# Side-chain changes in a minibinder against a NifU N-terminal domain protein

The target was the NIF system FeS cluster assembly NifU N-terminal domain-containing protein from Pseudomonadota.

Target sequence: MIDNIYSYTILKHAACISKIGRLNNPDATSKKHAHLCGSTVLVDLKIDNNIVTDFSHEVNACVLGQASSSILAHHIIGKKTQDIKMLHKIIQYMLIKDGPPPSAPFEAFSCLQPIKDYKERHASTMLTFNAVIDCIEQIEEKTND

Starting binder sequence: VREERRRIQRAINRVIDRAREKGVDAVEVAELMEEILNKYNEGVPAEEVVRELRELFDRIDRV

All structures, and all judgements of whether a change strengthened, weakened or preserved binding, were computed rather than measured.

## Mutant 1

With Asp17 to Gln, Arg20 to Val, Ala30 to Tyr and Asn41 to Leu, the binder was predicted to perform far worse than the parent sequence, here the starting design. No reliable complex emerged. Binder Ala30 had nestled against target Tyr8, Leu11 and Lys12, where a tyrosine ring may not have fitted. Valine also could not reproduce the hydrogen bonds from binder Arg20 to the target's Gln66 and Ala14 backbone.

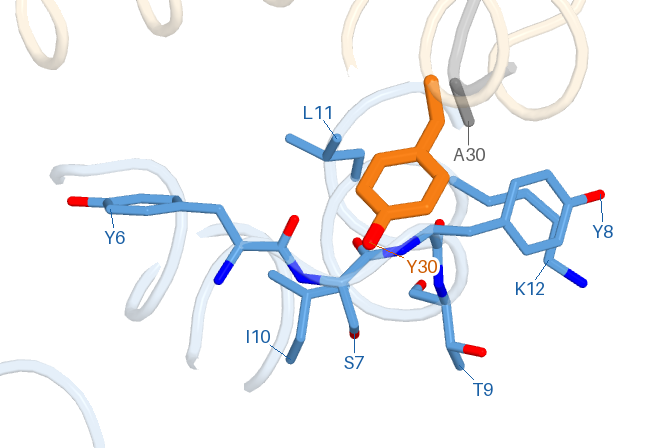
Ala30 to Tyr, overlaid on the parent pose, with the old side chain in gray, the new in orange and target residues, including Tyr8, Leu11 and Lys12, in blue. Throughout, dashed lines are the polar contacts of just the one model drawn; the text follows the consensus of the predictions, so the two can differ.

## Mutant 2

Changing Arg5 to Tyr, Val27 to Trp, Ala30 to Lys and Glu34 to Tyr severely compromised predicted affinity. The binder could not be placed with confidence. Its Val27 and Ala30 had both rested on target Tyr8 and Lys12, so enlarging them together plausibly crowded that helix. Tyrosine also lacked the charge with which binder Arg5 had paired with target Asp3.

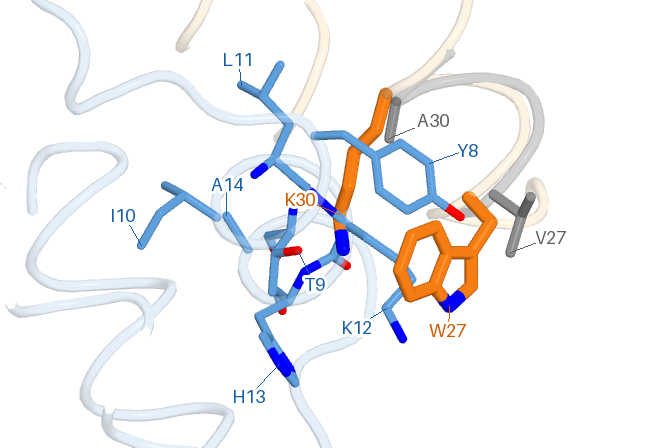
Ala30 to Lys and Val27 to Trp, overlaid on the parent pose beside target Tyr8 through Ala14.

## Mutant 3

For modelled binding, the combination of Arg20 to Leu, Val27 to Met, Glu34 to Ile and Asn41 to Met was very harmful. Binder Arg20 and Asn41 had hydrogen-bonded to the target backbone at Ala14 and Ile2, respectively, which their hydrophobic replacements could not be expected to do. Those backbone groups may have been left without partners, although the complex was too uncertain to show it.

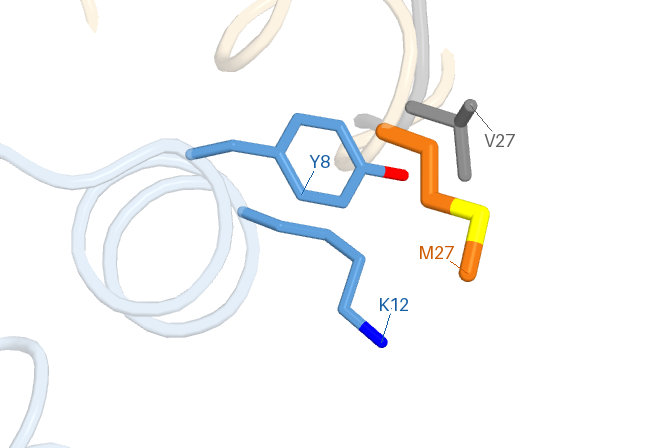
Val27 to Met, overlaid on the parent pose near target Tyr8 and Lys12.

## Mutant 4

Under Gln9 to Glu, Met33 to Phe, Tyr40 to Met and Asn41 to Ile, computed affinity moved sharply downward, and no dependable binding mode was found. Binder Gln9 had hydrogen-bonded to target Tyr6 and Arg121, both reasonable partners for glutamate. The cause may instead have been a rigid ring against target Leu11, or disruption where binder Tyr40 and Asn41 had held target Met1 and Ile2.

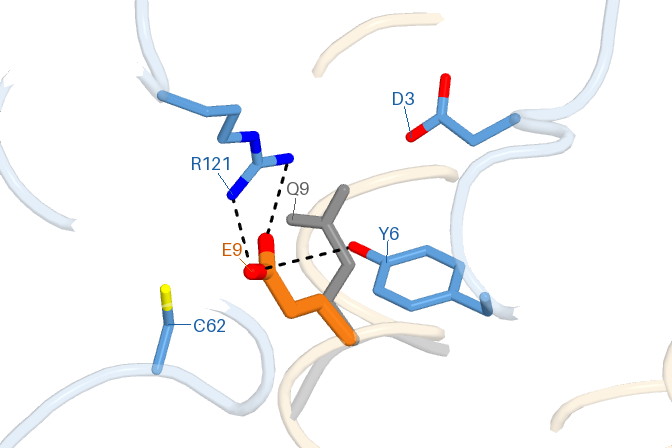
Gln9 to Glu, with target Asp3, Tyr6, Cys62 and Arg121.

## Mutant 5

The form carrying Arg5 to Leu, Gln9 to Asp, Val27 to Ser and Asn41 to Asp was predicted to perform far better than the parent sequence. Binder Asp9 kept the hydrogen bond to target Tyr6, formed a salt bridge with target Arg121, lay against target Cys62 and Val63, and hydrogen-bonded to the latter's backbone. A short carboxylate appeared well suited to this cluster of hydrogen-bond donors.

Binder Leu5 exchanged arginine's polar contacts for packing against target Ile2 and Tyr118. The hydroxyl of binder Ser27 bonded to target Tyr8 and Lys12, while binder Asp41 engaged the target backbone at Ile2 and Asp3, despite the latter's like charge. The unchanged binder Asn13 gained hydrogen bonds to the target's Gln66 and Ala61 backbone. No change could be credited alone, and all four passed into the new parent sequence.

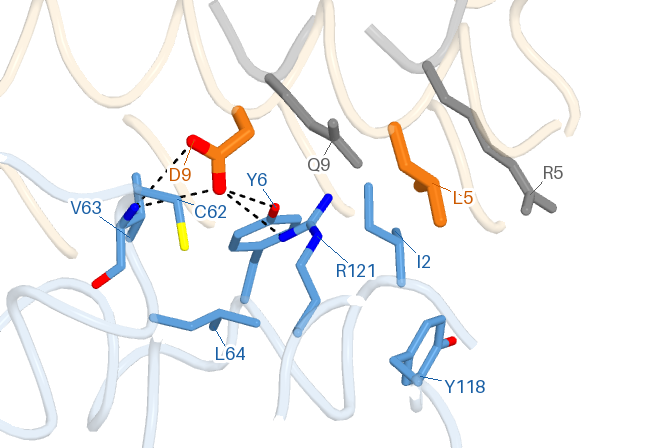
Gln9 to Asp and Arg5 to Leu, with target Ile2, Tyr6, Val63, Tyr118 and Arg121.

## Mutant 6

Introducing Asp9 to Ile, Ile16 to Val, Ala30 to His and Glu31 to Ser greatly weakened predicted affinity and left the binder's position unresolved. Isoleucine could supply neither the charge nor the hydrogen bonds of binder Asp9. Histidine may also have crowded target Tyr8 and Leu11, and valine offered less surface to target Ala14 and Ala15.

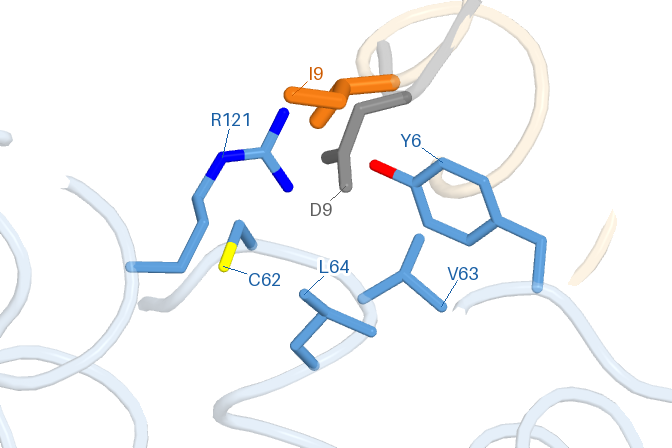
Asp9 to Ile, overlaid on the parent pose among target Tyr6, Val63 and Arg121.

## Mutant 7

For computed binding, Arg6 to Lys, Ile12 to Met and Ala26 to Val were together strongly detrimental. Binder Ile12 had touched target Tyr6, Leu11 and Val63, whereas methionine retained only Tyr6, and binder Leu37 also lost target Leu11. Looser hydrophobic packing may have outweighed the new contact of binder Val26 with target Cys16. Binder position 6 only grazed target Arg121 in either form.

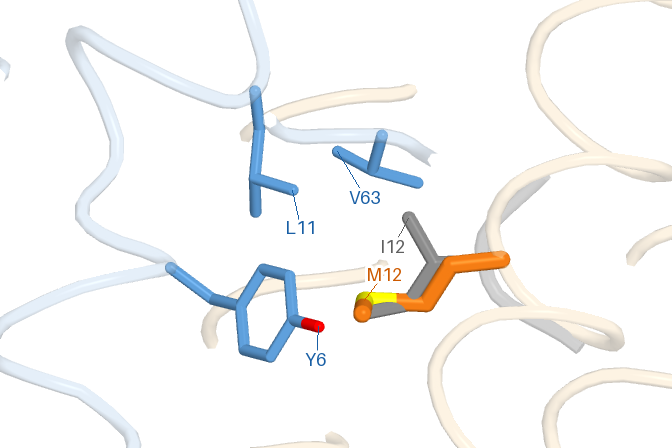
Ile12 to Met, with target Tyr6, Leu11 and Val63.

## Mutant 8

With Ala26 to Met, Asn38 to Gln and Tyr40 to Phe, expected affinity moved downward. Binder Met26 reached target Cys16 as well as Ala15, binder Phe40 stayed against target Ile2, and binder position 38 remained at the fringe of target Asp3. These contacts did not explain the decline.

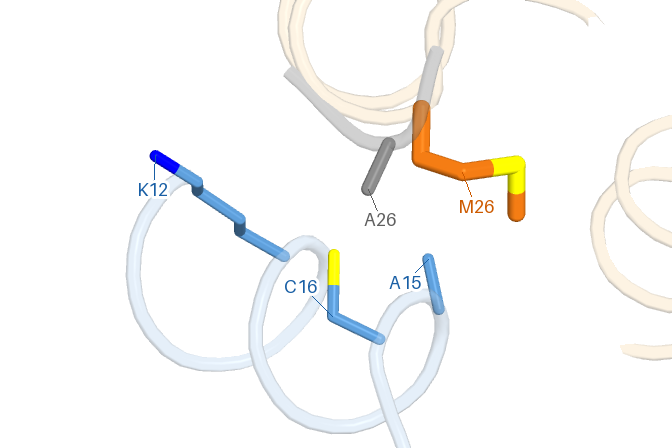
Ala26 to Met, with target Lys12, Ala15 and Cys16.

## Mutant 9

Against the target, the Leu37 to Val form was predicted to outperform the parent sequence. Leucine had packed against target Tyr6 and Leu11, whereas valine met target Ile2 and Tyr6. Binder Glu34 gained a hydrogen bond to the backbone of target Tyr8, although binder Ile8 lost target Ile2. The shorter side chain perhaps let the binder's second helix settle more comfortably. Here the gain belonged to a single change, and Val37 joined the parent sequence.

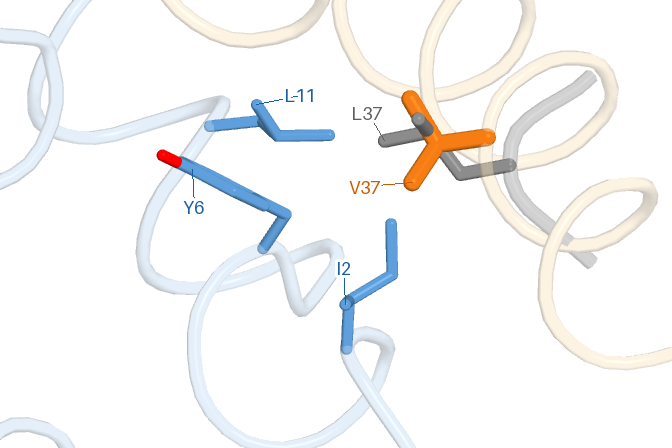
Leu37 to Val, with target Ile2, Tyr6 and Leu11.

## Mutant 10

Changing Asn13 to Asp, Glu31 to Thr and Glu34 to Val largely spared predicted affinity. Binder Asp13 kept the bond to target Gln66 but lost target Ala61 and Val63, and binder Thr31 scarcely reached target Tyr8. Binder Val34 lay against target Ser7 and Tyr8, giving up a backbone hydrogen bond but removing a negative charge near target Asp3. Losses and gains may have cancelled, and the parent sequence was retained.

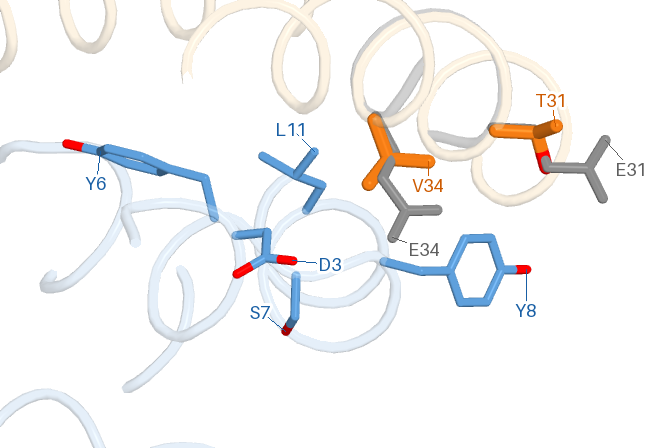
Glu34 to Val and Glu31 to Thr, with target Asp3, Ser7 and Tyr8.

## Mutant 11

For modelled binding, the set of Ile12 to Val, Asp17 to Glu, Met33 to Phe and Asp41 to Glu was very damaging, and it yielded no trustworthy complex. Binder Asp41 had bonded to the backbone of target Ile2 and Asp3, a geometry that an extra methylene could have spoiled. Phenylalanine opposite target Leu11 was again suspect, as in mutant 4, but was isolated in neither.

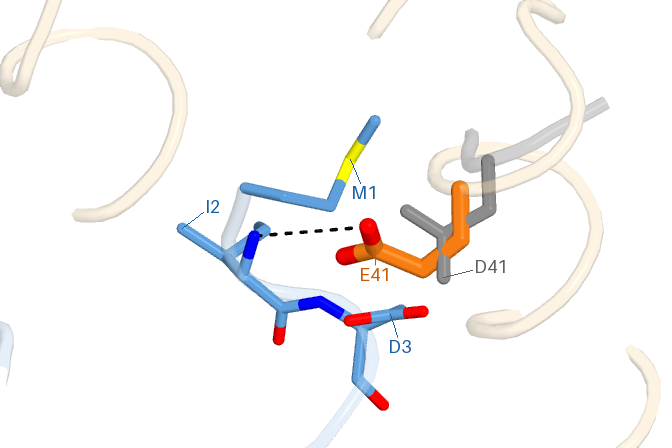
Asp41 to Glu, with target Met1, Ile2 and Asp3.

## Mutant 12

Under Asp9 to Leu alone, predicted affinity fell steeply, and the binder no longer had a well-defined position. Leucine resembles aspartate in shape, but cannot pair with target Arg121 or accept hydrogen bonds from the target's Tyr6 and Val63 backbone. This isolated change suggested that the site depended on polar chemistry, and that filling the space was insufficient.

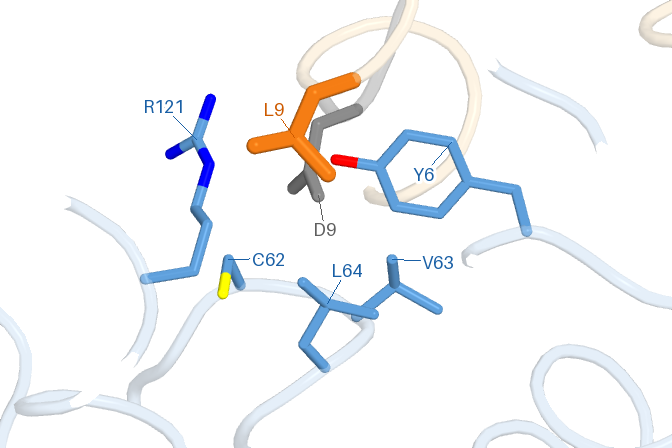
Asp9 to Leu, with target Tyr6, Cys62, Val63 and Arg121.

## Mutant 13

The binder bearing Asp9 to Trp, Ala30 to Met and Glu31 to Ser performed far worse than the parent sequence in the prediction. Its placement was uncertain. Losing the carboxylate that faced target Arg121 was probably damaging enough, given mutant 12, and the bulk of tryptophan and methionine may have added crowding along both binding helices.

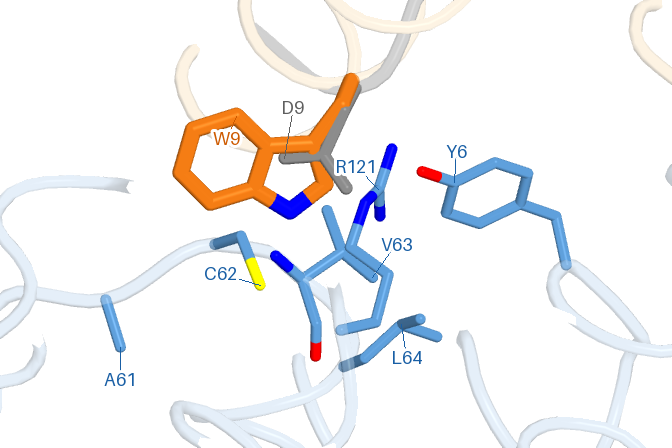
Asp9 to Trp, overlaid on the parent pose near target Tyr6, Ala61 through Leu64, and Arg121.

## Mutant 14

Combining Asp9 to Glu, Ser27 to Pro and Asn38 to His heavily compromised computed affinity. Binder Glu9 nevertheless reproduced the aspartate's contacts, and binder His38 gained a hydrogen bond to target Asp3. Proline, however, lost serine's bonds to target Tyr8 and Lys12, while binder Asn13 and Glu34 lost theirs to the target backbone. The missing hydroxyl, or a shift to accommodate the longer acid, could have been responsible.

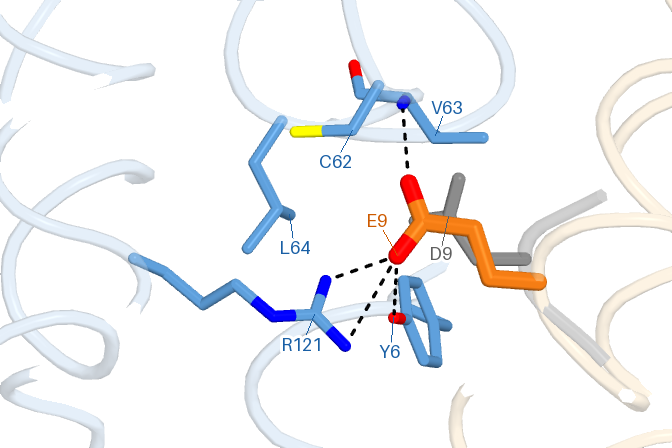
Asp9 to Glu, with target Tyr6, Cys62, Val63 and Arg121.

## Mutant 15

For predicted binding, Arg2 to Lys, Asp9 to Ser and Glu31 to Gln were jointly very harmful. Binder Ser9, short and neutral, only brushed target Tyr6, Leu11 and Val63. The salt bridge to target Arg121 disappeared, as did that from binder Arg2 to target Glu120, and binder Gln31 made no lasting contact. Weakened polar anchoring was the likely cause.

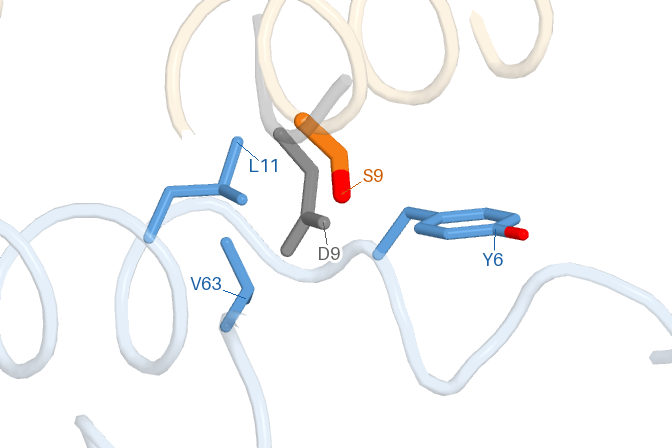
Asp9 to Ser, with the parent binder overlaid on the mutant pose near target Tyr6, Leu11 and Val63.

## Mutant 16

Under Ile12 to Leu, Ala26 to Pro and Asn38 to Arg, modelled affinity moved upward. Binder Leu12 lost target Val63 but held target Tyr6 and, unlike the earlier methionine, Leu11. Binder Pro26 kept alanine's contacts with target Ala15 and Cys16 and may have stiffened the start of the second helix. Binder Arg38 hardly touched target Asp3, though their charges were complementary, and binder Glu34 gained packing against target Asp3 and Ser7. The contributions could not be separated, and all three changes entered the parent sequence.

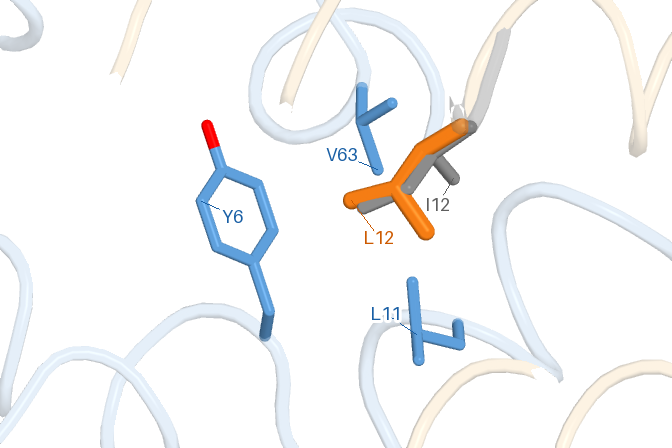
Ile12 to Leu, with target Tyr6, Leu11 and Val63.

## Mutant 17

The Ile60 to Val form was predicted to perform on a par with the parent sequence. This position lay in the binder's third helix and made no persistent target contact with either side chain, which probably explained the indifference. The change was not kept.

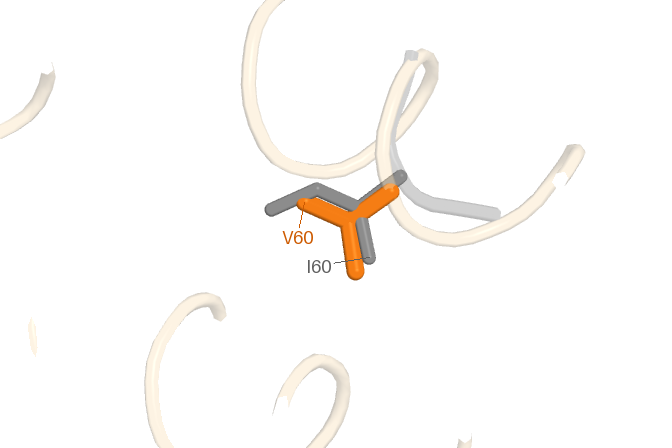
Ile60 to Val, with no target residue near enough to be drawn.

## Mutant 18

Changing Arg2 to Leu, Asp9 to Tyr, Glu34 to Asp and Val37 to Leu drastically reduced expected affinity, leaving no credible binding mode. Earlier parent sequences had accommodated Leu37, and binder Arg2 now only skimmed target Glu120. The likeliest cause was therefore the large neutral ring facing target Tyr6 and Arg121, perhaps compounded by a shorter reach from binder position 34 to the target backbone.

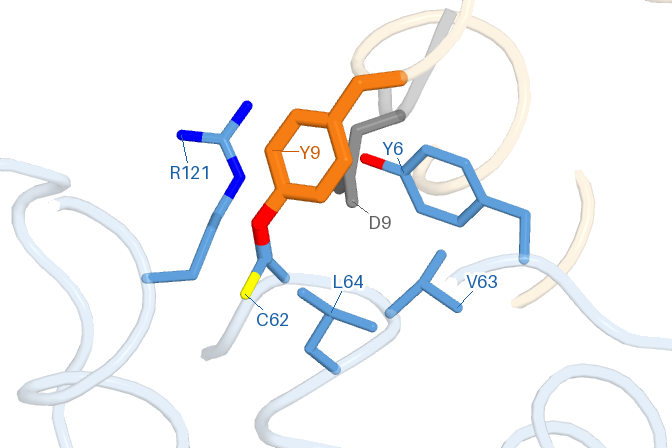
Asp9 to Tyr, with target Tyr6, Cys62, Val63 and Arg121.

## The resulting design and the target's preferences

Mutant 16 was the best design overall, with a confidently modelled interface and far better predicted binding than the start. It carried Leu5, Asp9, Ser27 and Asp41 from mutant 5 and Val37 from mutant 9, together with its own Leu12, Pro26 and Arg38.

Final binder sequence: VREELRRIDRALNRVIDRAREKGVDPSEVAELMEEIVRKYDEGVPAEEVVRELRELFDRIDRV

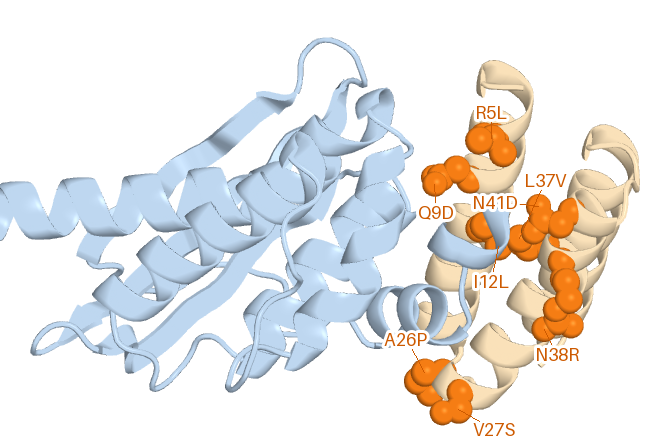
The whole final complex, with the target in pale blue, the binder in pale orange and side chains that differ from the start as orange spheres.

The predictions most clearly favored aspartate at binder position 9, where it joined the target's Tyr6, Arg121 and Val63 backbone. Around it they favored aliphatic packing: binder Leu5 on target Ile2 and Tyr118, binder Leu12 on target Tyr6 and Leu11, and the compact binder Val37 on target Ile2 and Tyr6. The preferred designs also placed short polar side chains toward the edges, with binder Ser27 bonding to target Tyr8 and Lys12 and binder Asp41 to the target's N-terminal backbone. They retained binder Ile16 and Arg20 beside target Ala14, and the best set binder Pro26 against target Ala15 and Cys16. Among these positions, only 9 and 37 were tested singly.

The predictions argued above all against hydrophobic or aromatic residues at binder position 9. With less certainty, because other changes accompanied them, they also disfavored serine or glutamate there, enlargement of binder Ala30, phenylalanine at binder position 33, and hydrophobic replacements at binder positions 20 and 41. Overall, they favored short hydrogen-bonding side chains and modest aliphatic packing over added bulk against the target's Tyr8, Leu11 and Lys12.